# Mutating a nanobody against a polyhydroxyalkanoic acid system protein

The target is a polyhydroxyalkanoic acid system family protein from a Xanthomonadales bacterium.

Target sequence: MSSILIIHQHNCSKNEACQRAEHMLDDIANDYNLKIEHDGDGQIYFSGSGIQGEVEINHEEIHISASLGFLMLAFKPIISDKIKNKLEEIF

Starting nanobody, numbered sequentially: EVQLVESGGGLVQAGGSLRLSCAASGSDIGINSMRWYRQAPGKQRELVASIRISGSTKYVDSVKGRFTISRDNAENTLYLQMNSLKPEDTAVYYCWDPLAFLDPPGYWGQGTQVTVSS

This is the structural model for those sequences.
């Protein structure tokens, strides 16, 4: 099993960061057919299509962790880069 | 498939200490949020402690200052250090991984029994 961990700084309020992150996750979920579950207080879970993970949105940072199943290992650099680029675009 | 195995429970006198372990496979618990729950006889399962991706921890008021949740990335193991134990801490203790819950939902292991005698 292979893991992605991304930590990204943001300058918005926690509420704003949550809204922007949720929009990003909706886009990614459509691309990869993922189920999204919100736990409140800036905690979001996602799973499906050989990817599973979570997002934690703090006052100053966004933390994203993802575990890639066997069939998704070849896509790890692509997925990691896509997430990083999207975070820079929206923050 | 995520599998979680709890251990380290036992019988201890009030004021004593125990360290619970939760060995995980199929999940990298070092970078995921994790939780400890407990269930006493005739009571509902309750949250005891949690640790988030960032390392931020939370505790139920009744254990704050006495229990410490932690993890060891190299061993892929979650811990609960329990100090100054009281008879009301008697319960079966379970670790919990939200990702195992989501896919498949609603998964609990056997847990580990902690019994605190007065």

All structures and outcomes here are computed predictions, and no binding has been measured.

## CDR2 and CDR3

Problem: The starting nanobody has no reliably modelled position on the target. What follows from mutating its Ile53 to Arg (CDR2) and Pro98 to Val (CDR3)?

Solution: The variant is a poorer predicted binder and is dropped. Its position is also uncertain, so contacts offer no explanation.

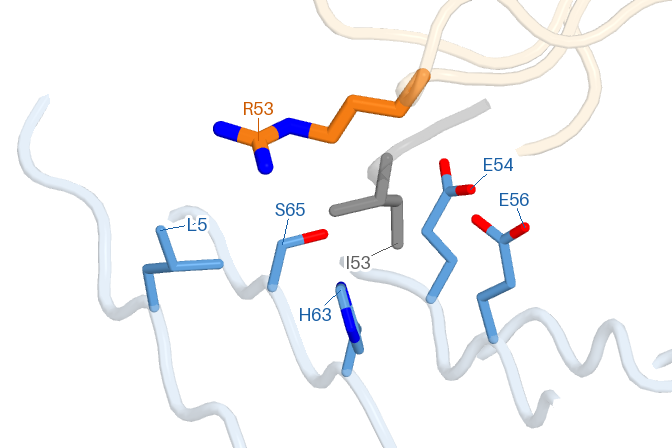
Ile53 to Arg, with the old side chain gray, the new one orange, and target residues including Glu54, Glu56 and His63 blue. These views use one predicted model apiece and draw its polar contacts as dashes; the description keeps to bonds found in a majority of the models.

Problem: From the same start, how does Leu99 to Tyr in CDR3 fare?

Solution: It is computed to be favorable and becomes the parent sequence, the basis for further mutations. The nanobody now docks, with Tyr99 against target Gln52 and Ser67. A hydrogen bond to Ser67 may help anchor it.

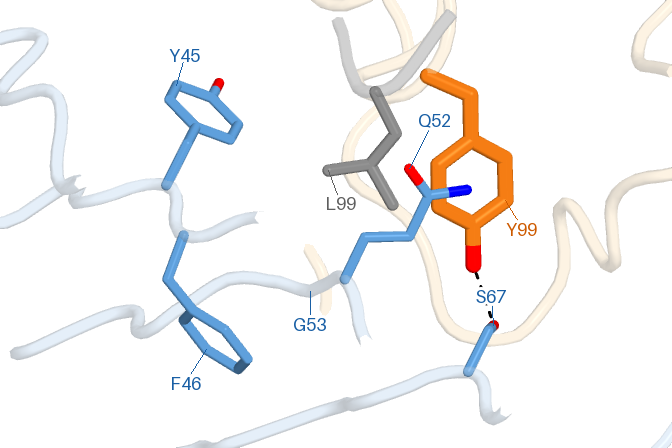
Leu99 to Tyr, near target Tyr45, Gln52 and Ser67.

## CDR1 near target Glu54 and Ser67

Problem: Binder Asn32 only grazes target Glu54. What does Asn32 to Phe do?

Solution: It gives a poorer predicted binder, so Asn32 stays. The ring covers target Gly53, Glu54 and Ser65 through Ser67, added contact that leaves the loss unexplained.

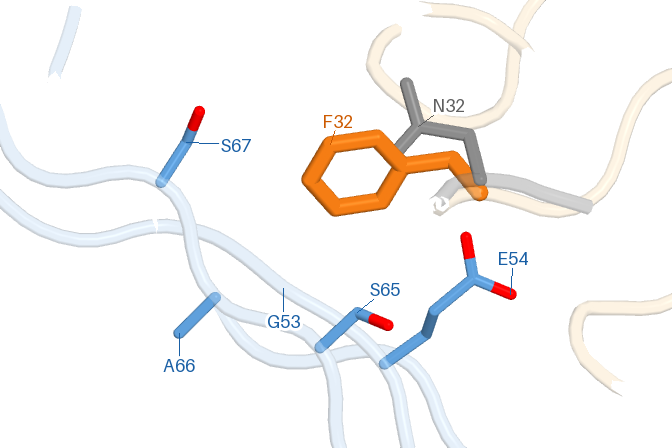
Asn32 to Phe, near target Gly53, Glu54 and Ser65.

Problem: Binder Ile29 makes no lasting contact. How does Ile29 to Arg compare?

Solution: This better predicted binder becomes the parent sequence. Arg29 only brushes target Ser67, but the nanobody shifts. Its Arg52 meets target Gln43, its Ser33 loses a hydrogen bond to target Tyr45, and its Tyr99 stops packing against Ser67. The gain may come from this repositioning.

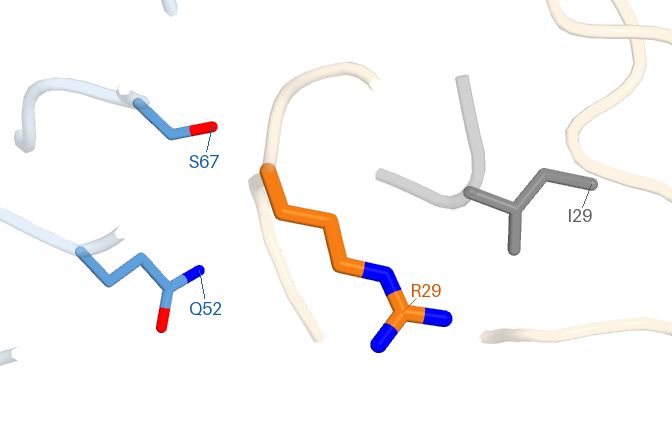
Ile29 to Arg near target Gln52 and Ser67, with the old binder overlaid on the new pose.

## CDR1 and CDR2 along the target's strands

Problem: CDR2's Ile53 rests against target Glu54, His63 and Ser65, with a backbone hydrogen bond to Glu56. What about Ile53 to Val?

Solution: The mutation is computed to be strongly unfavorable. Valine, one carbon smaller, loses His63, and binder Phe101 leaves target Tyr45. Side-chain reach probably matters here.

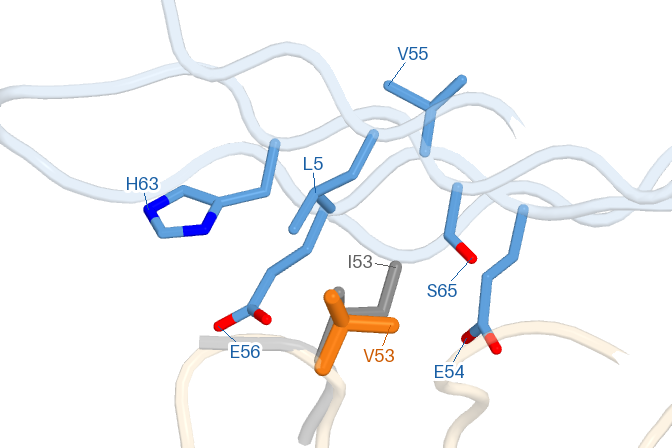
Ile53 to Val, near target Glu54, His63 and Ser65.

Problem: CDR1's Asp28 lies against target Met1, while Arg29 and Ile53 sit as described. What follows from Asp28 to Thr, Arg29 to Leu and Ile53 to Leu?

Solution: The variant is a far poorer predicted binder. Thr28 and Leu29 make no lasting contact, and binder Arg52 and Phe101 lose their packing on target Gln43 and Tyr45. Leu53 keeps isoleucine's partners, so the cost may lie in CDR1, though no mutation is isolated.

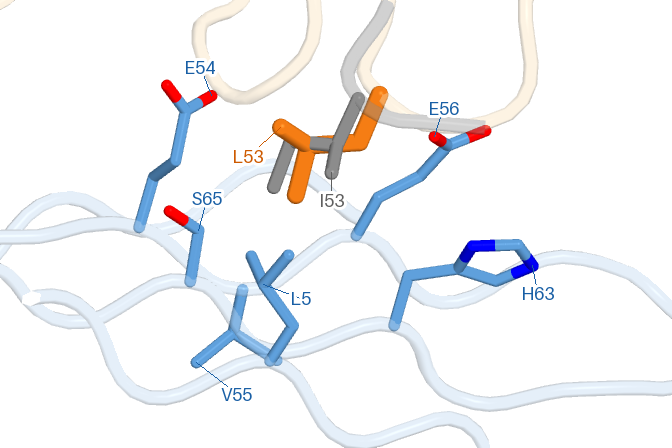
Ile53 to Leu, near target Glu54, Glu56 and His63.

Problem: What happens when Asp28 to Gly alone removes the binder side chain beside target Met1?

Solution: Predicted binding is about unchanged, and Asp28 stays. Glycine skims target Met1, Ser2, Ser3 and Ser67, while binder Phe101 leaves target Tyr45. Neither the aspartate nor that ring contact seems essential here.

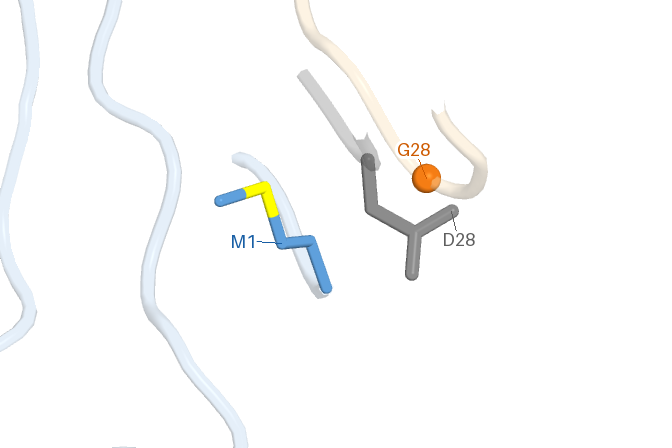
Asp28 to Gly near target Met1, with the old binder overlaid on the new pose.

Problem: CDR1's Ile31 makes a backbone hydrogen bond to target Ser65, which binder Ile53 also touches. How do Ile31 to Arg and Ile53 to Met fare?

Solution: Together they are computed to be strongly unfavorable. Met53 keeps isoleucine's contacts and adds target Val55, but Arg31 loses the backbone bond, and binder Arg35 loses its salt bridge to target Asp39. The longer side chains may disturb how the loops sit.

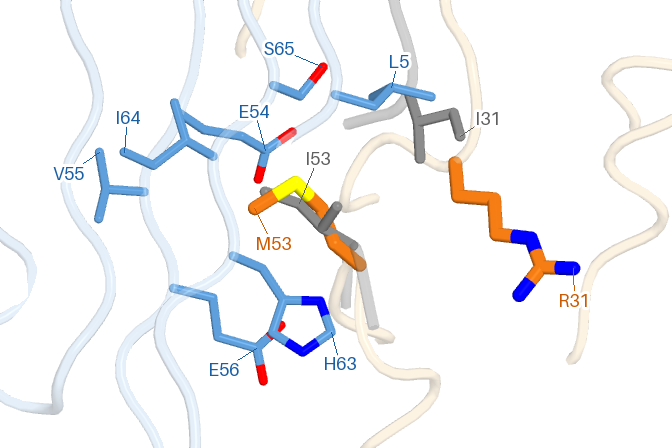
Ile53 to Met and Ile31 to Arg, near target Val55, His63 and Ser65.

Problem: Binder Asn32 grazes target Glu54, and CDR2's Lys58 forms a salt bridge with target Asp41. What about Asn32 to Phe with Lys58 to Glu?

Solution: The result is a better predicted binder, and both mutations carry forward. Phe32 spreads over target Gln52 through Glu54 and Ser65 through Ser67, while Glu58 sits near the like-charged Asp41. Ring packing over small residues may outweigh that repulsion. However, Phe32 alone was unfavorable earlier, so any benefit seems to depend on the shifted pose or on Glu58.

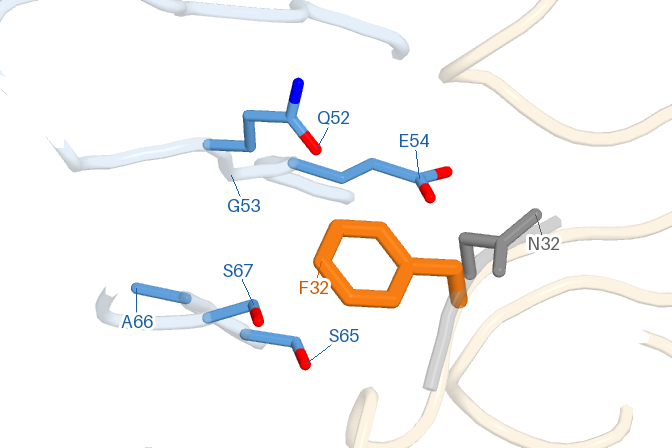
Asn32 to Phe, near target Gln52, Gly53 and Ala66.

## CDR3 near target Tyr45

Problem: Binder Tyr99 hydrogen-bonds to target Gln52 and Ser67, Leu102 leans on target Glu37 and Tyr45, and Asp103 has no regular partner. What do Tyr99 to Leu, Leu102 to Lys and Asp103 to Ser do?

Solution: They are computed to be unfavorable. Leu99 touches target Tyr45 and Gly53, while Lys102 and Ser103 stay free. Losing the tyrosine's hydrogen bonds may be costly in this parent sequence.

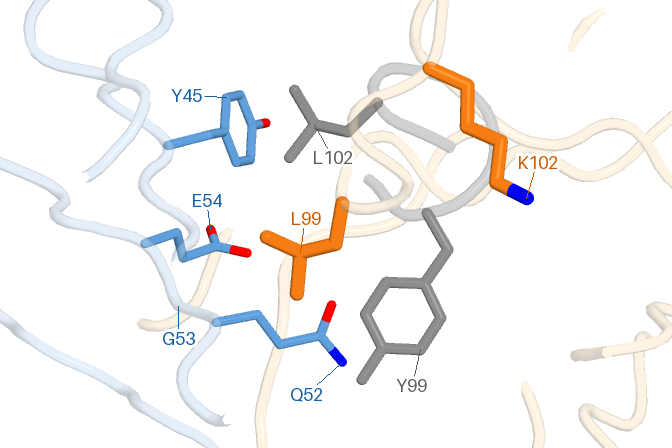
Leu102 to Lys and Tyr99 to Leu near target Tyr45 and Gln52, with the old binder overlaid on the new pose.

Problem: Suppose Leu102 to Lys and Asp103 to Ser come instead with Ser27 to Asn, at a CDR1 position lacking stable contacts. What then?

Solution: This variant is a better predicted binder and the new parent sequence. None of the new residues holds the target, but binder Tyr99 trades its Ser67 bond for bonds to the backbone of target Phe46 and Gly53. CDR3 may have resettled around the tyrosine, although Asn27 could also contribute.

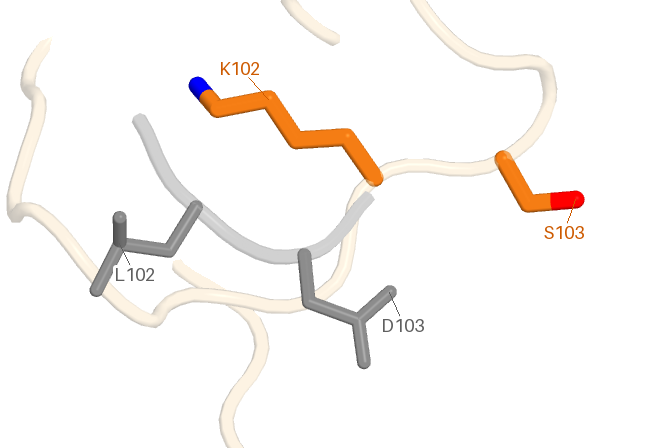
Leu102 to Lys and Asp103 to Ser, with the old binder overlaid on the new pose and no target residue close enough to draw.

## The CDR loops across the target's strands

Problem: Binder Ile31 has its backbone bond to target Ser65, while Met34 (CDR1) and Lys102 lack stable contacts. How do Ile31 to Ala, Met34 to Leu and Lys102 to Ala fare?

Solution: A far poorer predicted binder results. Ala31 merely brushes Ser65, and the other two remain free. Isoleucine may hold the backbone in place for bonding, though Leu34 could also alter the loop's support.

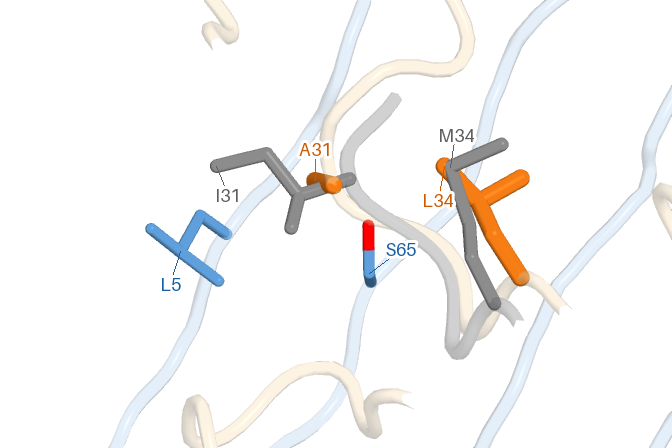
Ile31 to Ala and Met34 to Leu, with target Leu5 and Ser65.

Problem: CDR1's Arg35 bonds to target Asp39 and Tyr45, while CDR2's Ile53 and Ser54 both engage target Glu56 and His63. What about Arg35 to Lys, Ile53 to His and Ser54 to Asn?

Solution: The combination is computed to be strongly unfavorable, and the nanobody can no longer be placed reliably. Disturbing several anchors at once is the likely cause.

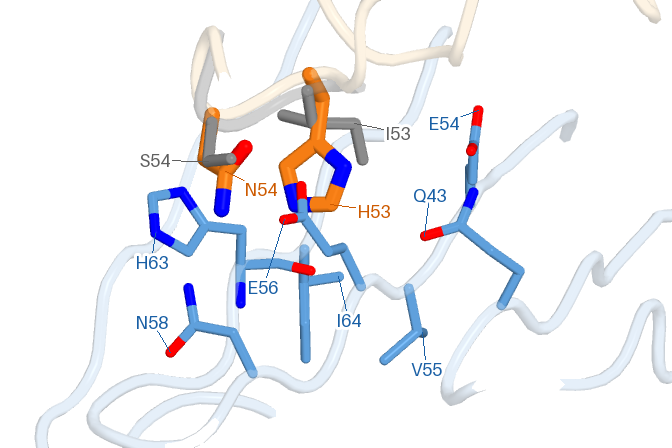
Ile53 to His and Ser54 to Asn near target Glu56 and His63, with the variant overlaid on the earlier pose.

Problem: Binder Tyr99 bonds to the backbone of target Phe46 and Gly53, while Thr57 (CDR2) and Pro104 (CDR3) have no regular partners. What follows from Thr57 to Ile, Tyr99 to Leu and Pro104 to Arg?

Solution: The set is computed to be favorable and enters the parent sequence. Leu99 rests on target Gln52 and Ser67, while Ile57 and Arg104 stay free. Binder Asp28 gains target Ser2 and Ser3, and binder Trp96 meets target Tyr45. These gains may offset the tyrosine's lost bonds, suggesting that the preference at position 99 depends on context.

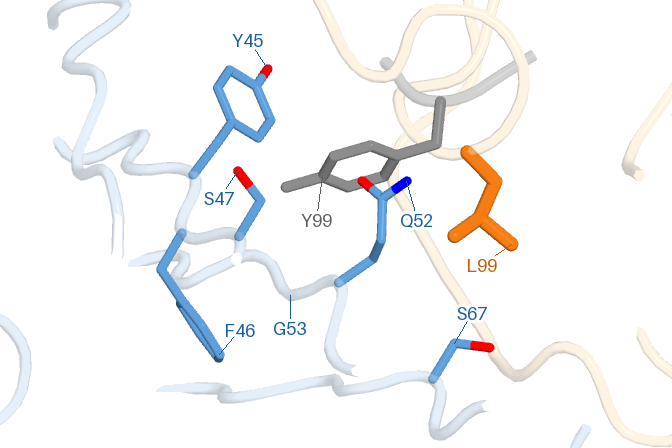
Tyr99 to Leu, near target Phe46, Gln52 and Ser67.

Problem: CDR1's Ser33 hydrogen-bonds to target Glu54 through both backbone and side chain. What does Ser33 to Lys do?

Solution: It makes a far poorer predicted binder, with no dependable docking position. Although lysine complements glutamate's charge, it is probably too long for a site where the chains approach so closely.

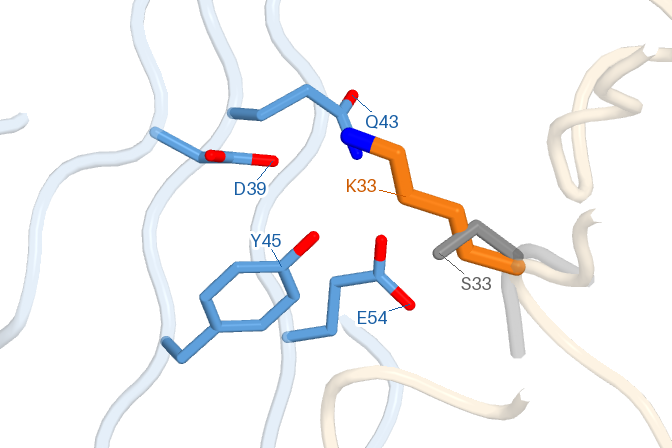
Ser33 to Lys near target Tyr45 and Glu54, with the variant overlaid on the earlier pose.

Problem: Binder Phe32 covers target Gly53, Glu54 and Ser65 through Ser67, Lys102 grazes target Gln52, and Arg104 is free. How do Phe32 to Val, Lys102 to Leu and Arg104 to Asn compare?

Solution: They are computed to be unfavorable. Leu102 gains target Lys35 and Tyr45 through Ser47, and Asn104 stays free, but Val32 only skims Glu54 and binder Asp28 loses its new contacts. Losing the broad ring may outweigh CDR3's gains.

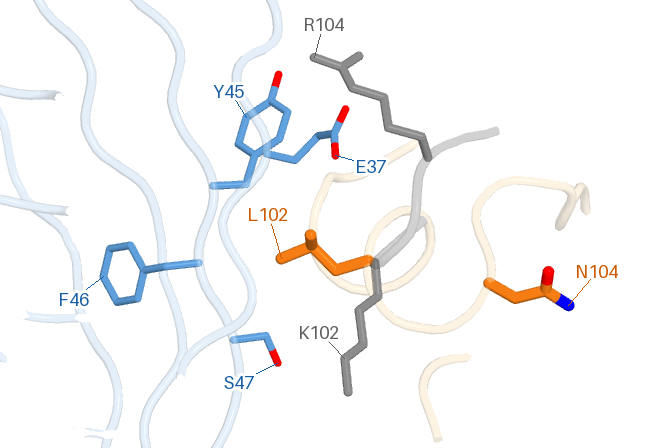
Lys102 to Leu and Arg104 to Asn with target Tyr45, Phe46 and Ser47, the old binder overlaid on the new pose.

Problem: CDR1's Gly30 brushes target Ser3, Arg35 holds target Asp39 and Tyr45, and Ile53 rests on target Glu54 and His63. What about Gly30 to Arg, Arg35 to Lys and Ile53 to Thr?

Solution: The variant is a far poorer predicted binder. Arg30 finds no partner, Lys35 keeps arginine's bonds, and Thr53 exchanges packing for hydrogen bonds to target Glu56 and His63. Binder Arg29 also loses a backbone bond to target Ser67. Lost nonpolar packing or a distorted CDR1 could be responsible.

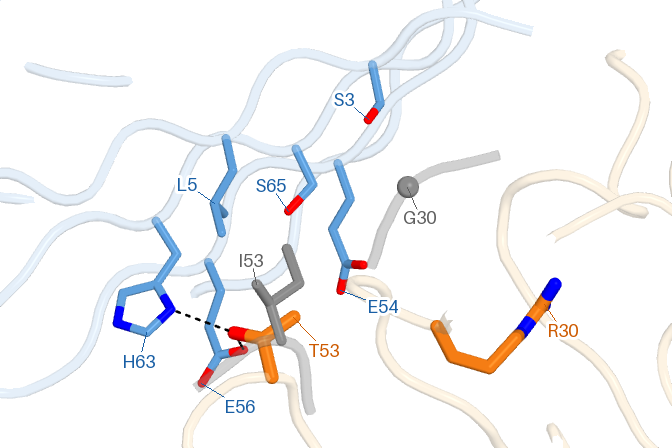
Ile53 to Thr and Gly30 to Arg, with target Ser3, Glu56 and His63.

## The whole interface

The best design, a far better predicted binder than the start, has a confidently modelled interface. It carries Asn27, Arg29, Phe32, Ile57, Glu58, Lys102, Ser103 and Arg104, with Leu99 restored.

Final sequence: EVQLVESGGGLVQAGGSLRLSCAASGNDRGIFSMRWYRQAPGKQRELVASIRISGSIEYVDSVKGRFTISRDNAENTLYLQMNSLKPEDTAVYYCWDPLAFKSRPGYWGQGTQVTVSS

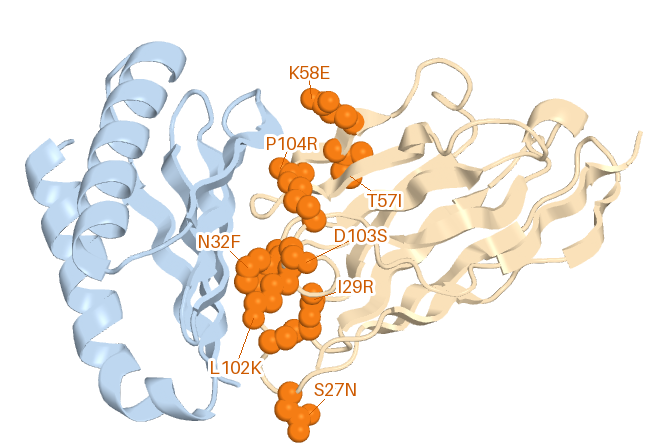
The final complex, with the target pale blue, the binder pale orange, and side chains that differ from the start as orange spheres.

The predictions favor backbone hydrogen bonds from binder positions 29, 31, 33, 53 and 54 to the strands bearing target Glu54, Glu56, Ser65 and Ser67. The favored binder has small polar serines at 33 and 54, isoleucines at 31 and 53 and, in this pose, an aromatic ring at 32. Its Arg35 and Arg52 pair with target Asp39 and Asp41, while its Trp96 and Pro98 rest on target Tyr45. Binder position 99 takes tyrosine or leucine depending on context, and 102 need not be hydrophobic.

The predictions most directly disfavor lysine at binder position 33 and valine at 53. Every other variant replacing Ile31 or Ile53 is also a poorer predicted binder, although each carries additional mutations.